Biochemist: What are we starting from?

The target, an archaeal IS110 family transposase: MYIPSKDVLRLRDIARHRARLVRIRTSLKCRIKSYLQRDGVRYKMGWNKKSLDYLKGLDPKIANFVRILEAIDDEIKQVTREINLVAGNMRLANLLRTIPGIGSFSSLMILGEVGDVKRFKNPKSLVSYAGLCPGVHQSGDRTRSVVNRACNKWLKWVISECSGKASMLDGRYMKHYHRVKDRKGFKVARRSVARKMLIDIWHVRLCKNSFSFHPFTS

The starting 69-residue minibinder: MFDFSNYFPKEDMSDEELLKIGIVMADDVYDEVEEMSEEEAKKTKDEVKFYLKMWLGIDVDDYEDFEFL

Folding the sequences together gives this model.
């Protein structure tokens, strides 16, 4: 049984908090658009300050939604500033950020969700932990229950997002994506790129981490 | 590069749910590109179109919501 350190739990908590706020913000934007469309109002909106001020003037219920959205935005900004400070001063986070597609937020989320990389005997074990192995995506009802217990969905999500960015930034990831997409479609391709990135993270952390954080296990 | 970490698509979402997320993303892109140079805006639009198509399965040509891209 793996017991994360206090520092790992702190990273996990702050990264998950930001992700949850982002989910709430997106859901609220969707709700506002649905509410406007219900009344037949053809309005294309941005979410900048000018647009939010306009929305506040339309309807008391929309104004309530916008005030909540602004509060969530403010909290996301605060958490993001803390994440940027922590990541900028953390050697492991800076190491991860050398990989295309990984930034300050995702570096802390990866560190928090992976924990001590040496708890995984090989890269396949880490890939399985993230639910990125072939065969983990079996039929929905039974597989959903087992996968929820056997995999870390936070790690799955963050690696999928990072690998999407890596596919736009790095020719090796982009080539891998297109090769798999041409044979098996985009859903399989994005999982395959995510798997490749997670394997690269395991190697980078193992080689560098053993010099810095595991003096007795070298 | 546009920050895609501000959106939370999941593999088990329906195509309809993913489309709603893509539309919210496009709204944010619309605001951001208005303050960019022509070169930066083009690059950002290309990145967003790639993400929509290759990561969410959304072809921007199929929906009016994405016409500015």
């Amino acid at each position: 049984m793996y017991i994360p350190s206090k520092d790992v739990l702190r990273l996990r908590d702050i990264a998950r908090h930001r992700a949850r706020l982002v989910r709430i913000r997106t859901s609220l934007k969707c709700r506002i658009k649905s509410y406007l469309q219900r009344d037949g109002v053809r309005y294309k909106m941005g979410w900048n300050k000018k647009s939010l001020d306009y929305l506040k003037g339309l309807d008391p219920k929309i104004a309530n939604f916008v005030r909540i959205l602004e509060a969530i935005d403010d909290e996301i900004k605060q958490v993001t500033r803390e994440i940027n400070l922590v990541a900028g001063n953390m050697r492991l986070a800076n190491l991860l950020r050398t990989i295309p597609g990984i930034g300050s937020f995702s570096s802390l989320m990866i560190l928090g969700e992976v924990g001590d990389v040496k708890r995984f005997k090989n890269p396949k074990s880490l890939v399985s932990y993230a639910g990125l192995c072939p065969g983990v995506h079996q039929s929905g009802d039974r597989t959903r229950s087992v996968v929820n217990r056997a995999c870390n969905k936070w790690l799955k999500w963050v690696i999928s997002e990072c690998s999407g960015k890596a596919s736009m930034l790095d020719g090796r990831y982009m080539k891998h994506y297109h090769r798999v997409k041409d044979r098996k479609g985009f859903k399989v391709a994005r999982r395959s790129v995510a798997r490749k990135m997670l394997i690269d993270i395991w190697h980078v952390r193992l080689c560098k981490n053993s010099f810095s954080f595991h003096p007795f296990t070298s | 590069m546009f920050d895609f970490s501000n959106y939370f698509p999941k593999e088990d979402m329906s195509d309809e749910e993913l489309l709603k997320i893509g539309i919210v993303m496009a709204d944010d892109v619309y605001d951001e590109v208005e303050e960019m140079s022509e070169e930066e805006a083009k690059k950002t639009k290309d990145e967003v179109k790639f993400y929509l198509k290759m990561w969410l399965g959304i072809d921007v040509d199929d929906y009016e919501d994405f016409e500015f891209l």

Structural biologist: The binder's opening loop lies along target Arg18, Trp157 and Met168. Its first helix presents aspartates to target Lys29 and Lys33, and its second sets Trp55 against target Gly164 and Arg190. Every structure and binding outcome here is computed, not measured.

Biochemist: What does changing binder Asp28 to Leu do?

Structural biologist: It is predicted to be strongly deleterious. Asp28, in the first helix, forms a salt bridge with target Lys29. The leucine design has no reliable pose, so I can only suggest that a bulky hydrophobic group suits this spot poorly.

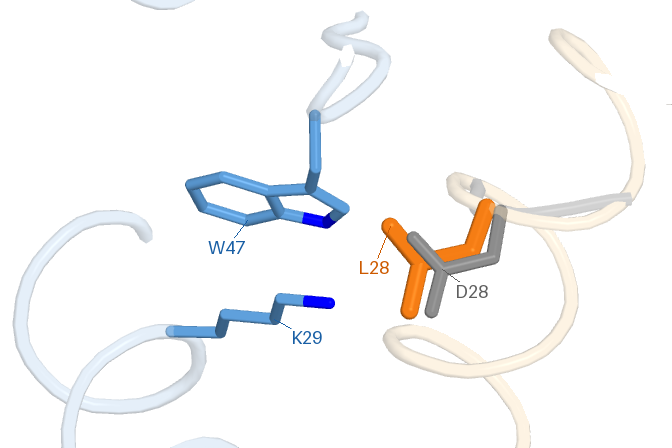
Asp28 to Leu, overlaid on the earlier pose near target Lys29 and Trp47, with the old side chain gray, the new orange and target residues blue. Each close-up shows one of several predicted models, with close polar atoms joined by dashes; some don't hold up in repeat predictions, and the text doesn't count them.

Biochemist: And Phe4 to Thr?

Structural biologist: That ranks far higher and becomes the working design. This loop residue trades contact with target Met168 for a hydrogen bond to target Glu161. The neighboring binder backbone gains hydrogen bonds to target Arg18 and Arg25, suggesting that a smaller, polar residue lets the loop settle.

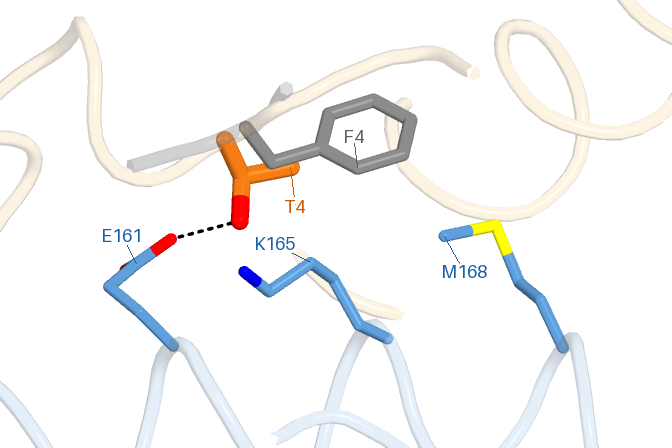
Phe4 to Thr, with target Glu161, Lys165 and Met168.

Biochemist: How about Phe8 to Pro with Phe50 to Leu?

Structural biologist: The pair is expected to hurt, so we drop it. In the loop, proline reaches target Thr26 but loses phenylalanine's contacts with target Trp154 and Trp157. In the second helix, leucine keeps target Met168 but loses Ser167. Either substitution could be responsible.

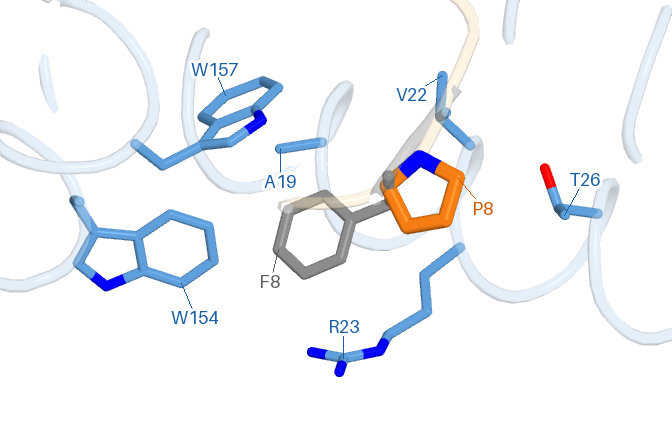
Phe8 to Pro, with target Arg23, Thr26, Trp154 and Trp157.

Biochemist: Leu56 to Ala?

Structural biologist: It ranks lower than the working design. Leu56 only grazes target Phe186 and Arg190, and alanine just the former. However, binder Met54 and Trp55 lose hydrogen bonds to the target, so leucine may help position this end of the second helix.

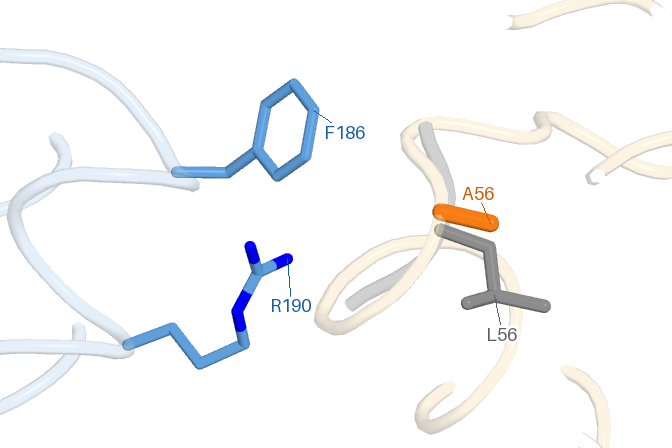
Leu56 to Ala, with target Phe186 and Arg190.

Biochemist: What about Phe8 to Pro with Ser14 to Asp?

Structural biologist: This is predicted to be deleterious. Loop position 14 makes no lasting target contact either way. Proline again gives up both target tryptophans, and binder Glu11 loses its salt bridges. That casts suspicion on proline without isolating it.

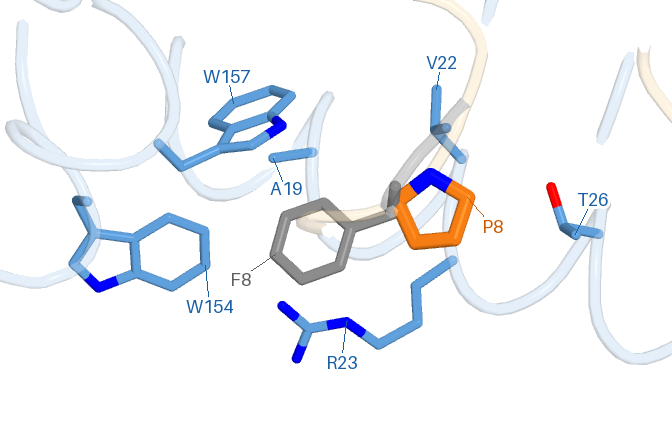
Phe8 to Pro, beside target Arg23, Trp154 and Trp157.

Biochemist: Phe50 to Gln together with Phe66 to Leu?

Structural biologist: The prediction is neutral, so the working design stands. Glutamine loses target Ser167 but still touches Met168, while position 66 has no steady contact with either residue. A ring at 50 appears dispensable.

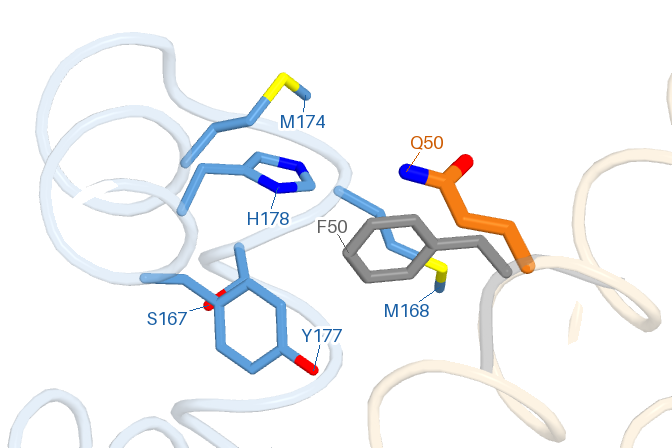
Phe50 to Gln, with target Ser167 and Met168.

Biochemist: How does Asp3 to Asn fare?

Structural biologist: It ranks lower. The loop's salt bridge to target Lys165 fades to a glancing contact. Asparagine is similar in size but uncharged, so the charge probably matters.

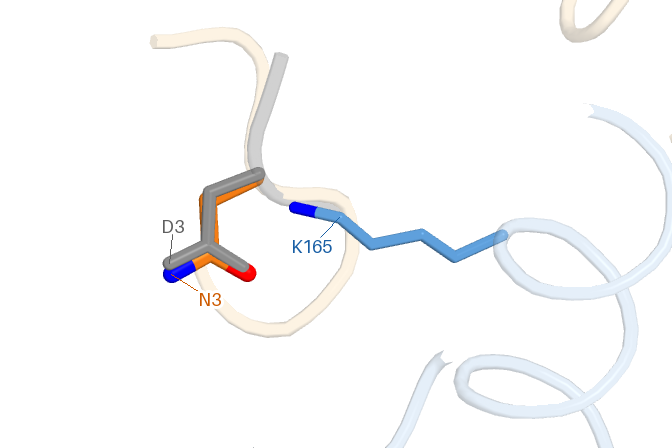
Asp3 to Asn, with target Lys165.

Biochemist: And Ser5 to Phe?

Structural biologist: It is expected to help, and we carry it forward. The backbone hydrogen bond to target Arg18 stays. Where serine rests against target Phe105, the ring also reaches Trp157, Val158, Cys162 and their neighbors, plausibly burying more hydrophobic surface.

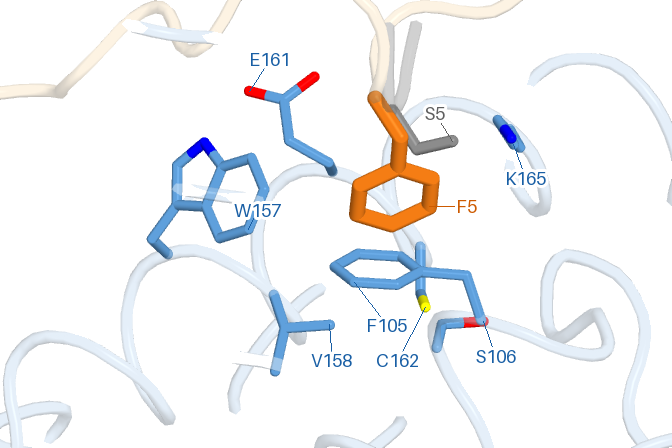
Ser5 to Phe, with target Phe105, Trp157, Val158 and Cys162.

Biochemist: What happens with Asn6 to Ser and Phe8 to Met?

Structural biologist: Together they rank far lower. Methionine keeps phenylalanine's target partners. Serine hydrogen-bonds to target Arg25 and Thr26 but loses asparagine's bond to Arg18. That loss may matter, though the methionine could contribute too.

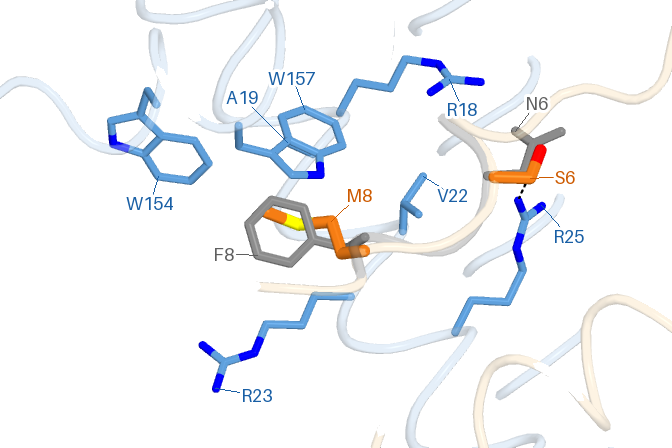
Asn6 to Ser and Phe8 to Met, with target Arg18, Arg25, Trp154 and Trp157.

Biochemist: Asn6 to His with Trp55 to Phe?

Structural biologist: These are expected to hurt, and neither is kept. Histidine also misses target Arg18. Phenylalanine retains much of tryptophan's packing but, lacking the indole NH, loses the hydrogen bonding to target Ser160. Their effects cannot be separated.

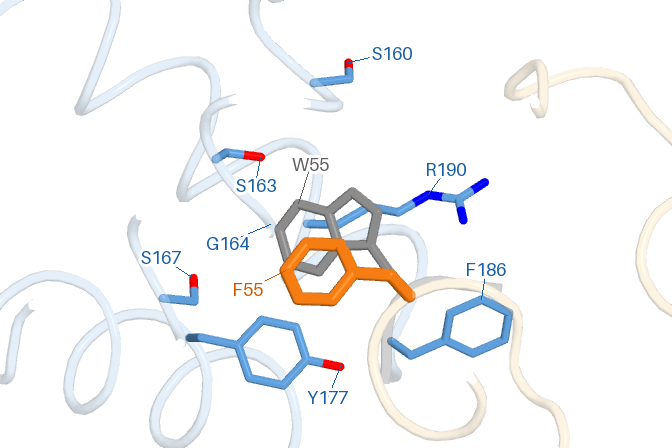
Trp55 to Phe, with target Ser160, Gly164, Tyr177 and Arg190.

Biochemist: What about Phe5 to Ser with Pro9 to Val?

Structural biologist: The combination is predicted to be beneficial and becomes the working design. Serine gives up the ring's packing but adds a backbone hydrogen bond to target Glu161. Valine keeps proline's backbone bond to target Trp157 and loses contact with Glu161. This design differs from the earlier Thr4 design only at position 9, which points to valine, perhaps because it frees the loop's backbone.

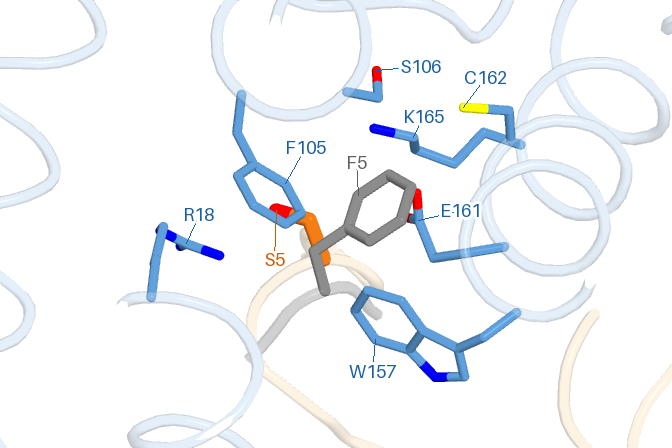
Phe5 to Ser, with target Arg18, Phe105 and Glu161.

Biochemist: Glu11 to Phe?

Structural biologist: It ranks about level, so glutamate stays. Salt bridges from this loop residue to target Lys156 and Arg191 give way to packing against Ser160, Arg190, Arg191 and Ala194, plus a backbone hydrogen bond. The gains and losses seem to cancel.

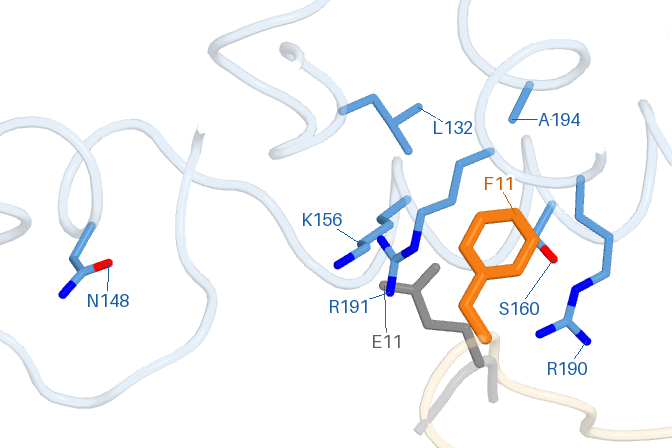
Glu11 to Phe, with target Lys156, Arg190, Arg191 and Ala194.

Biochemist: And Tyr7 to Phe with Asp27 to Pro?

Structural biologist: They are predicted to be strongly deleterious, and no dependable pose emerges. Tyr7 only brushes the target from the loop, whereas Asp27 pairs with target Lys33. Proline removes that charge and could disrupt the first helix, making it the likelier cause, though it is not isolated.

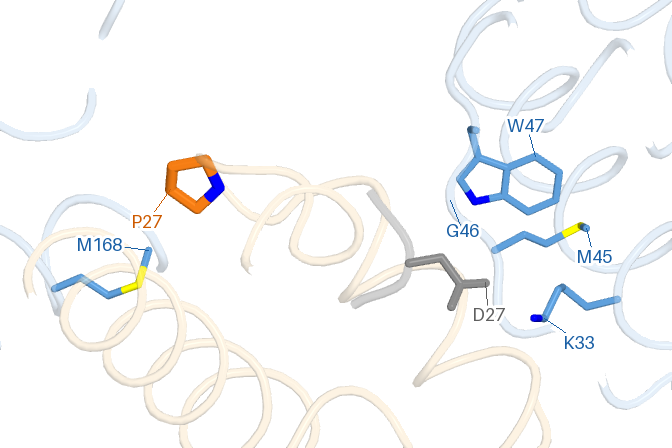
Asp27 to Pro, overlaid on the earlier pose near target Lys33 and Trp47.

Biochemist: Tyr30 to Ser?

Structural biologist: That is predicted to be neutral and is not adopted. Both residues merely skim target Gly46 from the first helix, so the ring probably contributes little.

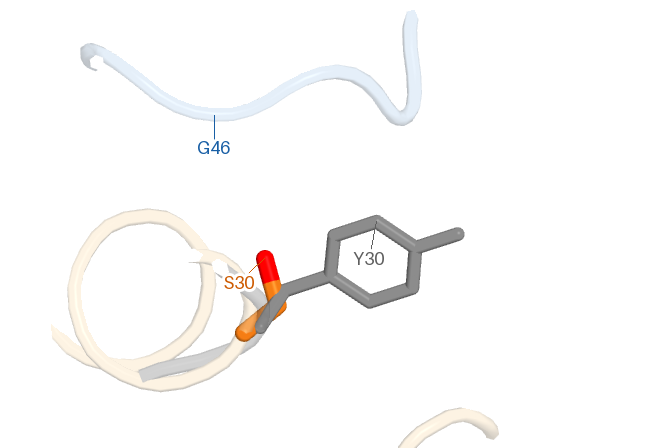
Tyr30 to Ser, with target Gly46.

Biochemist: How about Asp28 to Ala with Phe68 to Ala?

Structural biologist: This design ranks higher, and both substitutions are kept. Position 68, in the tail, has no steady target contact before or after. Ala28 loses the salt bridge to target Lys29 and scarcely meets Trp47, but binder Val24 and Asp31 gain contacts with that tryptophan. The bridge is therefore dispensable here. A small side chain may let the helix approach where leucine would not, though neither alanine can be credited alone.

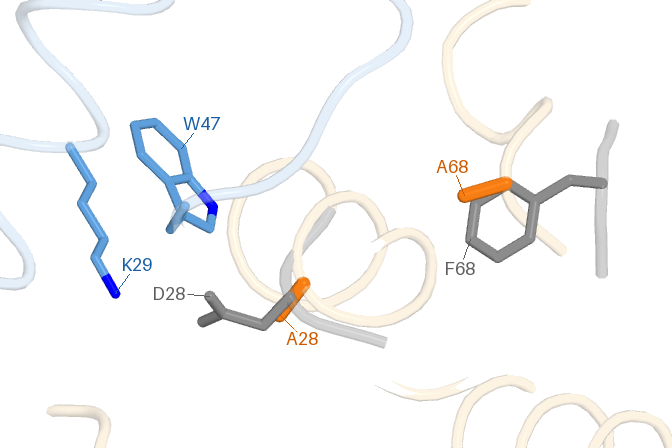
Asp28 to Ala and Phe68 to Ala, with target Lys29 and Trp47.

Biochemist: Met54 to Asn?

Structural biologist: The predicted effect is neutral, so methionine remains. Asparagine preserves the second helix's contacts with target Tyr177 and adds side-chain hydrogen bonds to it and Lys181. These may only repay the cost of shedding water.

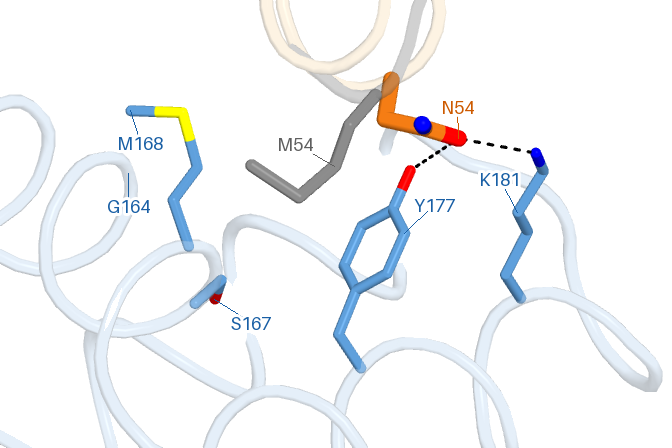
Met54 to Asn, with target Tyr177 and Lys181.

Biochemist: And Val24 to Phe?

Structural biologist: It is expected to hurt badly. Valine fits against target Lys29, Cys30 and Trp47. The ring also reaches Thr26 and Lys33, but the backbone hydrogen bond to Trp47 disappears, as does binder Phe8's bond to target Thr26. Its bulk probably shifts the first helix.

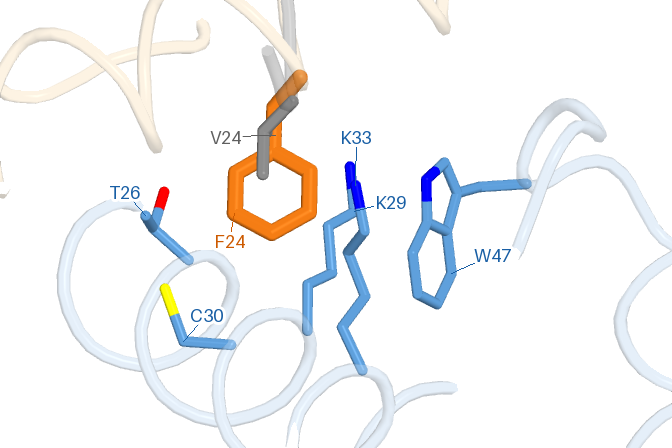
Val24 to Phe, with target Thr26, Lys29, Cys30, Lys33 and Trp47.

Biochemist: Which design comes out best overall?

Structural biologist: The one carrying Phe4 to Thr, Pro9 to Val, Asp28 to Ala and Phe68 to Ala. It ranks far higher than the start, with a confidently predicted interface.

Its sequence: MFDTSNYFVKEDMSDEELLKIGIVMADAVYDEVEEMSEEEAKKTKDEVKFYLKMWLGIDVDDYEDFEAL

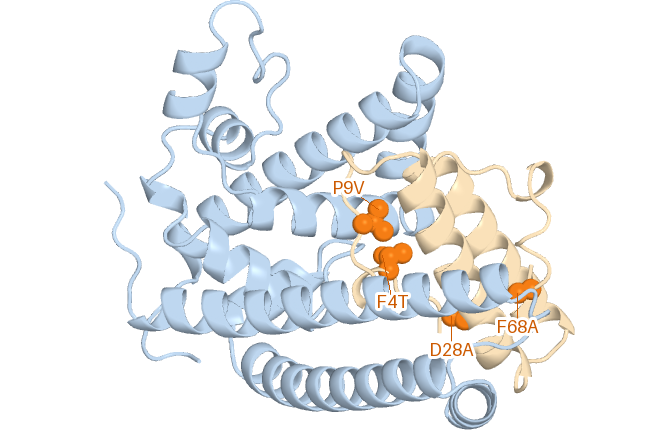
The final complex, with the target pale blue, the binder pale orange and side chains that differ from the start as orange spheres.

Biochemist: So what does this target want from a binder?

Structural biologist: In the binder's opening loop, the predictions favor a negative charge at 3 for target Lys165, a small polar residue at 4 for target Glu161, and valine over proline at 9. In the first helix they favor a compact hydrophobic residue at 24 and, tentatively, a small one at 28, both near target Trp47. In the second, leucine beats alanine at 56.

On evidence from paired substitutions, they also favor keeping binder Asn6 for target Arg18 and Arg25, Phe8 against target Trp157, Asp27 for target Lys33, and Trp55 against target Gly164 and Arg190. Binder positions 11, 30, 50 and 54 look tolerant. The predictions argue against bulk at 24 or 28 and probably proline at 8 or 27, and extra contacts alone do not ensure stronger predicted binding.